# A minibinder on the strand edge and helical face of a glutamine amidotransferase

The binder covered a surface made of an N-terminal strand, neighboring loops and the face of a late helix on its target, a class-I glutamine amidotransferase family protein from Mycobacterium. All structures and all gains, losses and neutral effects described here were computed, not measured.

Target sequence: MPTLGTCGGYQHIVLEFARNVLGFKDAEHAEYDPYGSVLFISLLTCSLAGRTMPVNPQPGSLAAQCYGKRRIYENYYCNFGLNETYRPALEAAGLRVTGVDDHEEARVLELADHPYYIATLFVPQSRSIVEEPHPLVTQLLSAAARKRAAQHGQRRAGLRRAIPQ

Starting binder: QSYDDPEVRADIKKRYKKLISGELSPDEIAELANAILQYVRHNNSSSALIKLHSDDPDSDDFNLTLYNRQ

In the starting model, the binder's first strand (residues 48–52) paired with target P2, L4 and T6. Its first helix lay against target L141, A144, A145 and R148, and its second ran from L141 past V137 to Q125. Mutations always refer to the binder, and each round was compared with the working design, the best up to that point.

## Round 1: L37R/L52P/Y67R

L37R/L52P/Y67R was predicted to be severely damaging. No reliable complex emerged, so only the old contacts offered clues. Binder L37 had rested on target Q125, S128, H134 and V137, and Y67, in the second strand, on G8, G9 and H12. L52 had hydrogen-bonded to target P2 through its backbone. Proline lacks an amide hydrogen and may have disrupted strand pairing, although either new charge could also have contributed.

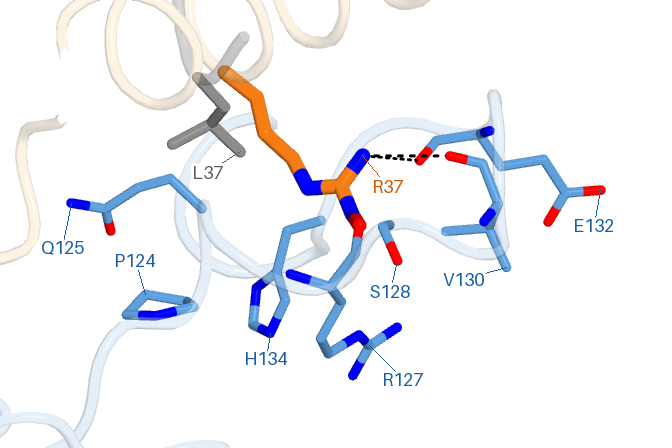
L37R near target Q125, S128 and H134, with the old side chain gray, the new one orange and target residues blue. Each close-up shows one of several predicted models, with close polar atoms joined by dashes; some don't hold up in repeat predictions, and the text doesn't count them.

## Round 2: V40I/S47T/Y67F

With V40I/S47T/Y67F, predicted binding was essentially unchanged. Binder I40 still met target Q125, T47 kept a hydrogen bond to the G8 backbone, and F67 covered G8, G9 and H12 without the tyrosine hydroxyl. These conservative swaps preserved their local contacts, though the binder loop at S45 and S46 lost backbone bonds to target Q125 and T6. The starting design was retained.

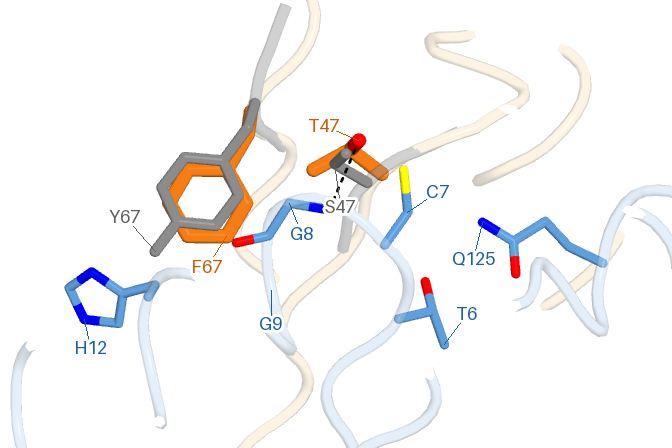
S47T and Y67F with target G8, G9 and H12.

## Round 3: L19I/L52M

L19I/L52M was computed to be unfavorable. In the first helix, binder L19 had bridged target L141 and A145, whereas I19 reached only A145. M52 kept the leucine's contacts and added packing against target P2. Isoleucine branches closer to the backbone and may have fitted less well, but its effect was not isolated.

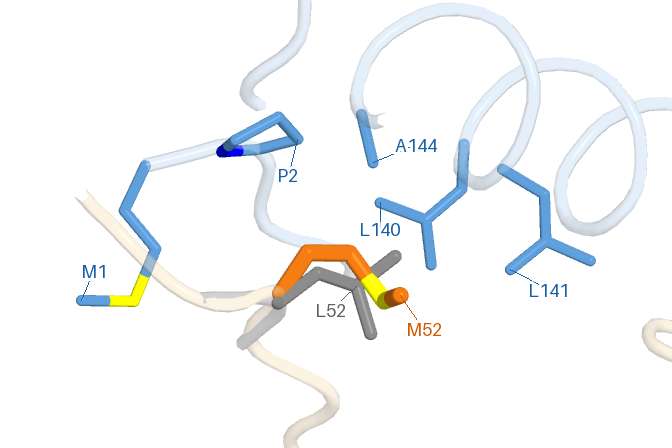
L52M among target P2, L140, L141 and A144.

## Round 4: A48L/S54W

A48L/S54W was predicted to be tolerated, with no clear gain. Binder L48 preserved the backbone bonds to target T6 and added side-chain contact with T6 and Q125. In the loop after the strand, W54 traded target A144 for M1, P2 and K147. The extra bulk found room, but the starting design remained the working design.

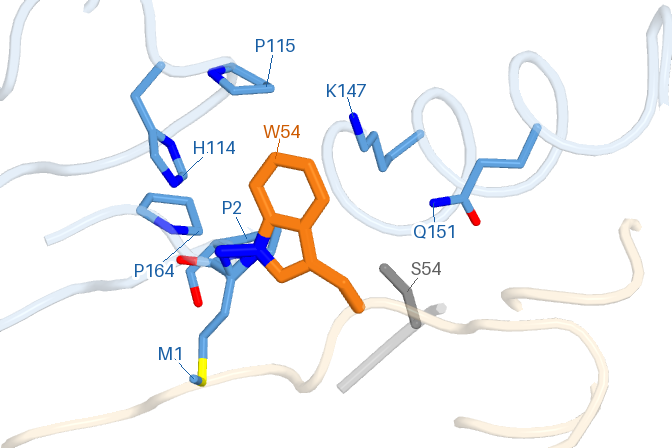
S54W beside target M1, P2 and K147.

## Round 5: L19V/L32M/I50V/D56S

Predicted binding was reduced by L19V/L32M/I50V/D56S. The shorter binder V19 held target L141 but lost A145. M32 still touched L141, V50 retained its backbone bond to L4 and contact with L140, and S56 only grazed R148, as the aspartate had. Thinner nonpolar packing at positions 19 and 50 was a plausible cause.

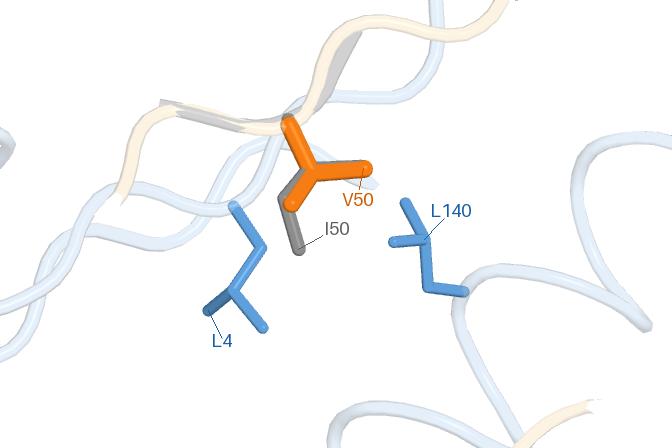
I50V next to target L4 and L140.

## Round 6: I20M/A48M/L52A/R69Y

I20M/A48M/L52A/R69Y was predicted to be advantageous and became the working design. Binder I20 had met only target R148, while the longer, flexible M20 also spread across A144 and A145. M48 added packing against target T6 and Q125. Near the binder's C terminus, Y69 reached target G8, where the arginine had made no lasting contact.

A52 gave up the leucine's packing against target L140, L141 and A144 but kept the backbone bond to P2. A large side chain there therefore seemed dispensable in this combination, though no single mutation could be credited.

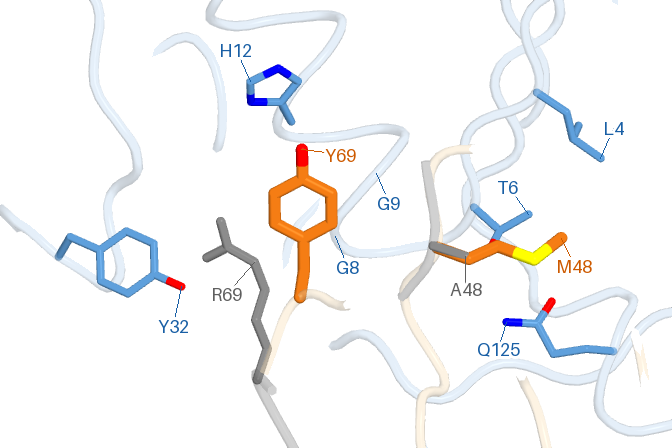
A48M and R69Y with target T6, G8, H12 and Q125.

## Round 7: L19A/M48D

L19A/M48D was computed to be strongly unfavorable. The complex could not be modelled with confidence. Alanine removed most of the binder side chain that had spanned target L141 and A145, and aspartate put a charge where M48 had lain against T6 and Q125. Lost packing, the cost of burying a carboxylate, or both could have been responsible.

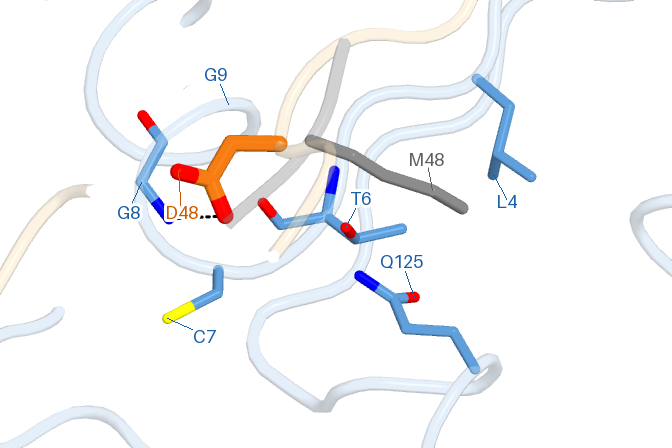
M48D near target T6 and Q125.

## Round 8: V8L/D56A/N63P

V8L/D56A/N63P greatly improved predicted binding, and all three mutations were carried forward. None of these positions, one in the first helix and two in loops, touched the target persistently before or after. Elsewhere, binder L49 and K51 gained contact with target T3, including a hydrogen bond from K51, while M48 lost its side-chain packing. The contacts did not explain so large a gain. Better helix packing or a proline-stiffened loop may have helped indirectly.

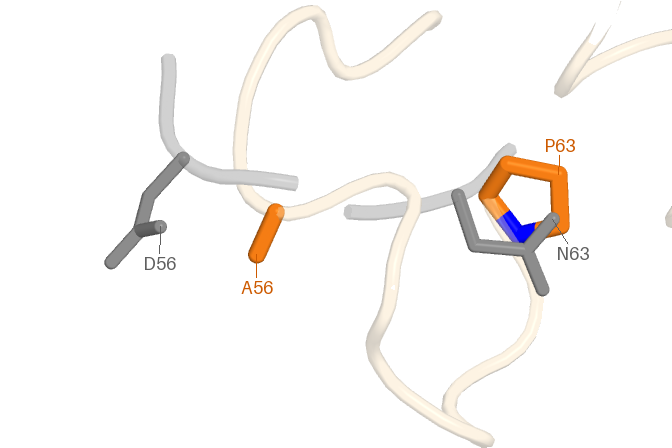
D56A and N63P, with the old binder laid onto the new pose and no target residue close enough to draw.

## Round 9: L19P/S54N

For L19P/S54N, predicted binding was sharply reduced. Binder P19 left target L141 and A145, and neighboring Y16 and M20 also lost contacts with that helix, consistent with proline distorting the binder's first helix. S54 had by now been hydrogen-bonding to the target A144 backbone and touching K147 and R148. N54 met only Q151.

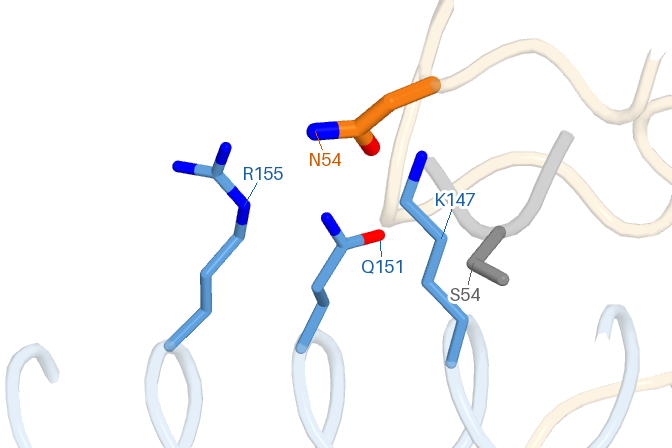
S54N near target K147, Q151 and R155, with the old binder laid onto the new pose.

## Round 10: A35P/N44G

A35P/N44G was computed to be favorable and joined the working design. Neither position, in the second helix and the loop after it, contacted the target steadily in either model. Nearby, binder I36 gained target V137 and L37 gained P124 and H134, while a few contacts were lost, including that of I50 with target L140. Proline usually strains a helix, but here it or the flexible glycine may have reseated this one usefully.

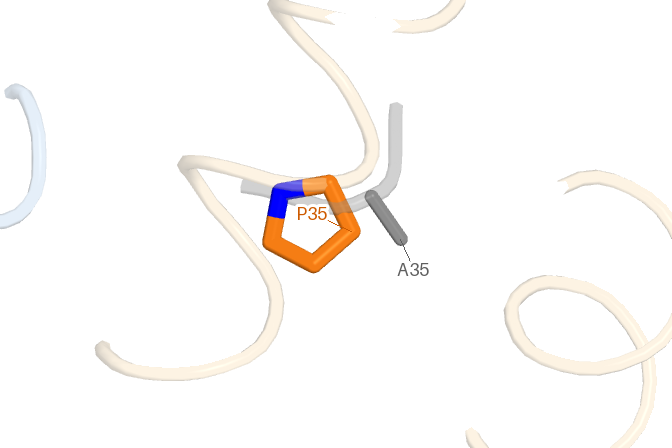
A35P, with no target residue close enough to draw.

## Round 11: L37Q/K51N/D55W/Y69S

L37Q/K51N/D55W/Y69S was predicted to be damaging. Binder Q37 gained a hydrogen bond to the target H134 backbone but lost the leucine's contacts with P124 and Q125. N51 kept the hydrogen bond to target T3 with less packing, and W55, like D55, only brushed R148. Y69 had come to rest on target H12 and hydrogen-bond to it, which the short serine failed to do. The new polar bond apparently did not offset these losses.

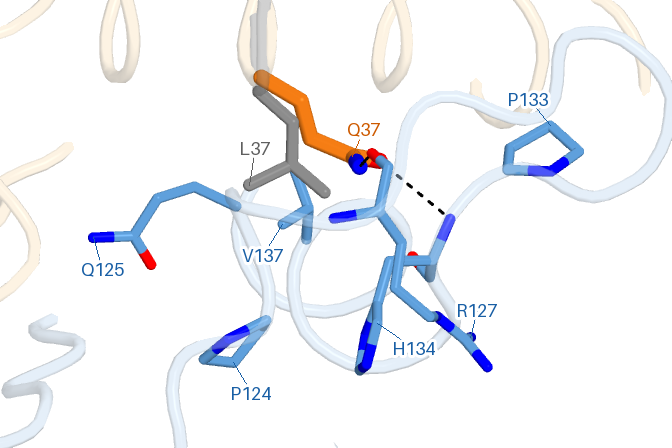
L37Q among target P124, Q125, H134 and V137.

## Round 12: L19I/I29V/L32M/L49R

L19I/I29V/L32M/L49R came out as highly unfavorable in the calculations. Binder I19 lost target A145, M32 lost L141, and V29 drew back from an already marginal contact. On the strand, R49 kept target I13, exchanged G9 for T3 and G5, and formed a salt bridge with target E16. That ion pair did not rescue the design, perhaps because nonpolar packing along the target helix had eroded.

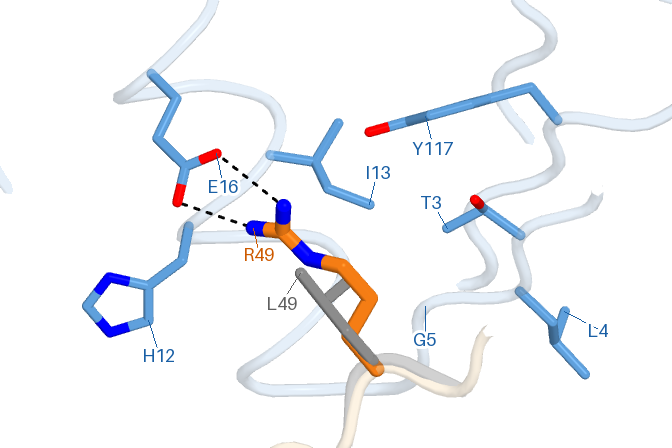
L49R with target T3, G5, I13 and E16.

## Round 13: Y16R/A30Y/I36M

Y16R/A30Y/I36M greatly reduced predicted binding. No dependable binding mode was found. Binder Y16 and I36 had both touched target L141, I36 also met V137, and A30 had sat against P133. A charge beside L141 or a bulky ring in the alanine's place could have upset the fit, as could the reshaping of position 36.

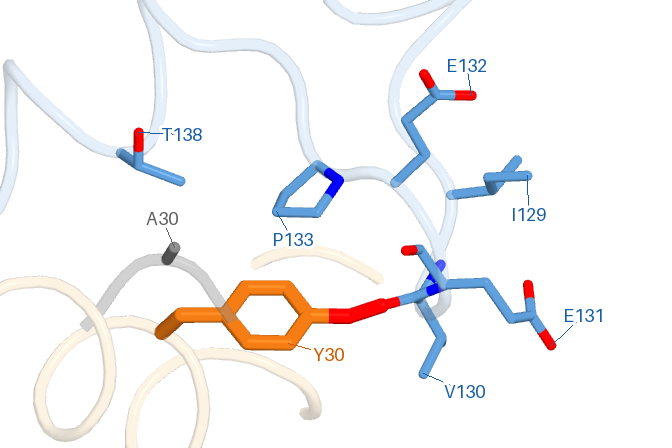
A30Y near target V130, P133 and T138.

## Round 14: A52S/Y69W

A52S/Y69W was predicted to be very damaging. Binder S52 kept the backbone bond to target P2 and the contact with L140 that A52 had acquired, but placed a hydroxyl beside that leucine. W69 touched target G9 and H12 without the tyrosine's hydrogen bond to H12. Binder R41 also lost its bond to the target R127 backbone. These modest changes only partly explained the size of the drop.

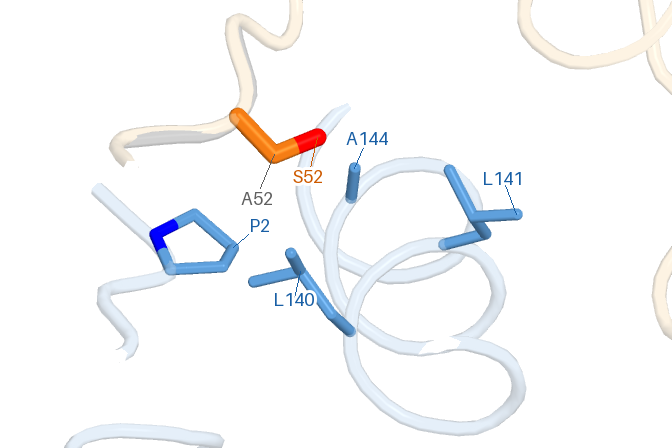
A52S beside target P2, L140, L141 and A144.

## Round 15: Y16E/L19V/L49K/A52K

The combination Y16E/L19V/L49K/A52K was computed to be deeply unfavorable. Its placement on the target was too uncertain to interpret. Charges replaced binder side chains that had faced target L141 (Y16), I13 (L49) and L140 (A52), and L19 was shortened. Mismatch with this nonpolar surface seemed the likeliest cause.

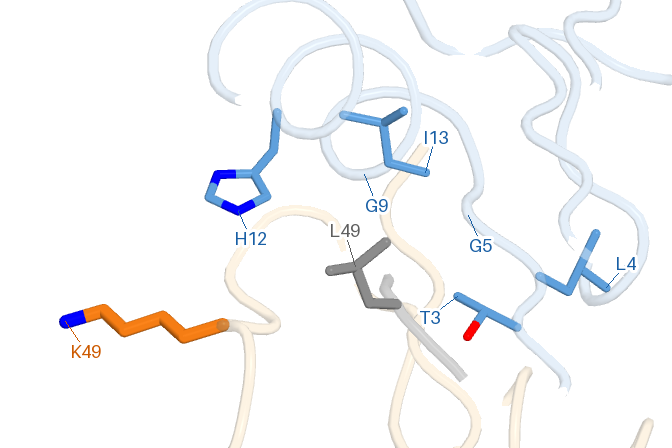
L49K near target T3, G9 and I13, with the variant laid onto the earlier design's pose.

## Round 16: V40A/N43Q/A56P

V40A/N43Q/A56P left predicted binding about the same and was not adopted. Binder A40 largely withdrew from target Q125, Q43 stayed off the interface, and P56 settled against R148. Binder R41, S45 and S46 lost hydrogen bonds to target R127 and Q125, while N34 gained one to the H134 backbone. The gains and losses may have cancelled.

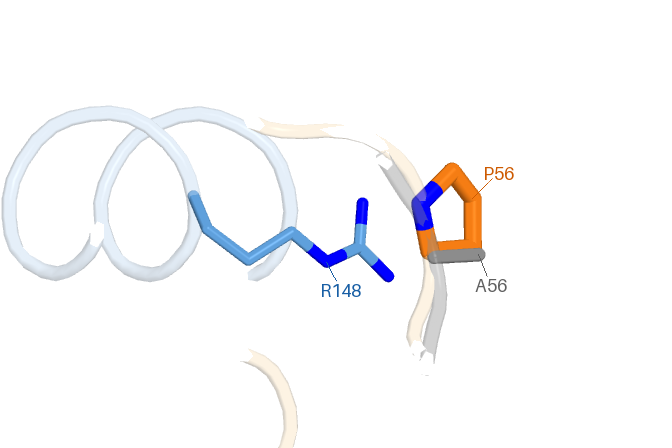
A56P next to target R148.

## The final design

The best design came from round 10 and carried V8L/I20M/A35P/N44G/A48M/L52A/D56A/N63P/R69Y. Its predicted binding was greatly improved over the start, and its interface was modelled with confidence.

Final binder: QSYDDPELRADIKKRYKKLMSGELSPDEIAELANPILQYVRHNGSSSMLIKAHSDAPDSDDFPLTLYNYQ

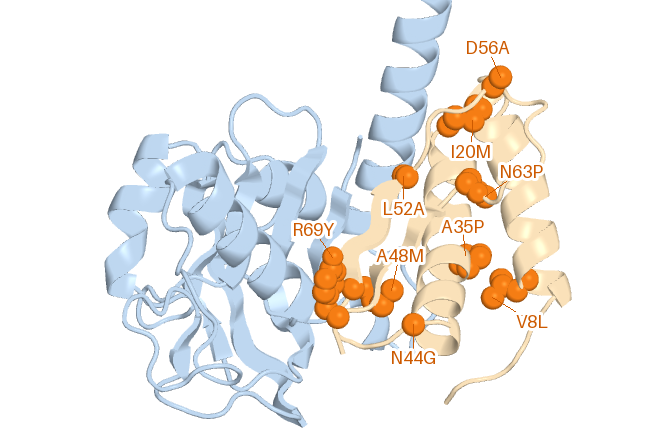
The whole final complex, with the target pale blue, the binder pale orange and side chains that differ from the start as orange spheres.

## What the predictions favor

The predictions favored an intact binder strand at positions 48–52, paired with target P2, L4 and T6. Position 48 accepted alanine, leucine or methionine, L49 covered target I13, and a small nonpolar residue suited position 52.

Along the target helix, they favored nonpolar packing: binder Y16, L19, L32 and I36 around L141, M20 across A144 and A145, and A33 and L37 on V137, with a small A30 against P133. Every variant that replaced L19 or L37 fared worse, though always alongside other mutations. Hydrogen bonds framed this core, from binder S45–S47 to target Q125, T6 and G8, from S54 to A144, and from Y69 to H12.

The models argued against charges facing the nonpolar patches, proline at binder positions 19 or 52, and trading packing for a lone polar bond. Proline was compatible with predicted gains at positions 35 and 63, so residues outside the interface also appeared worth varying.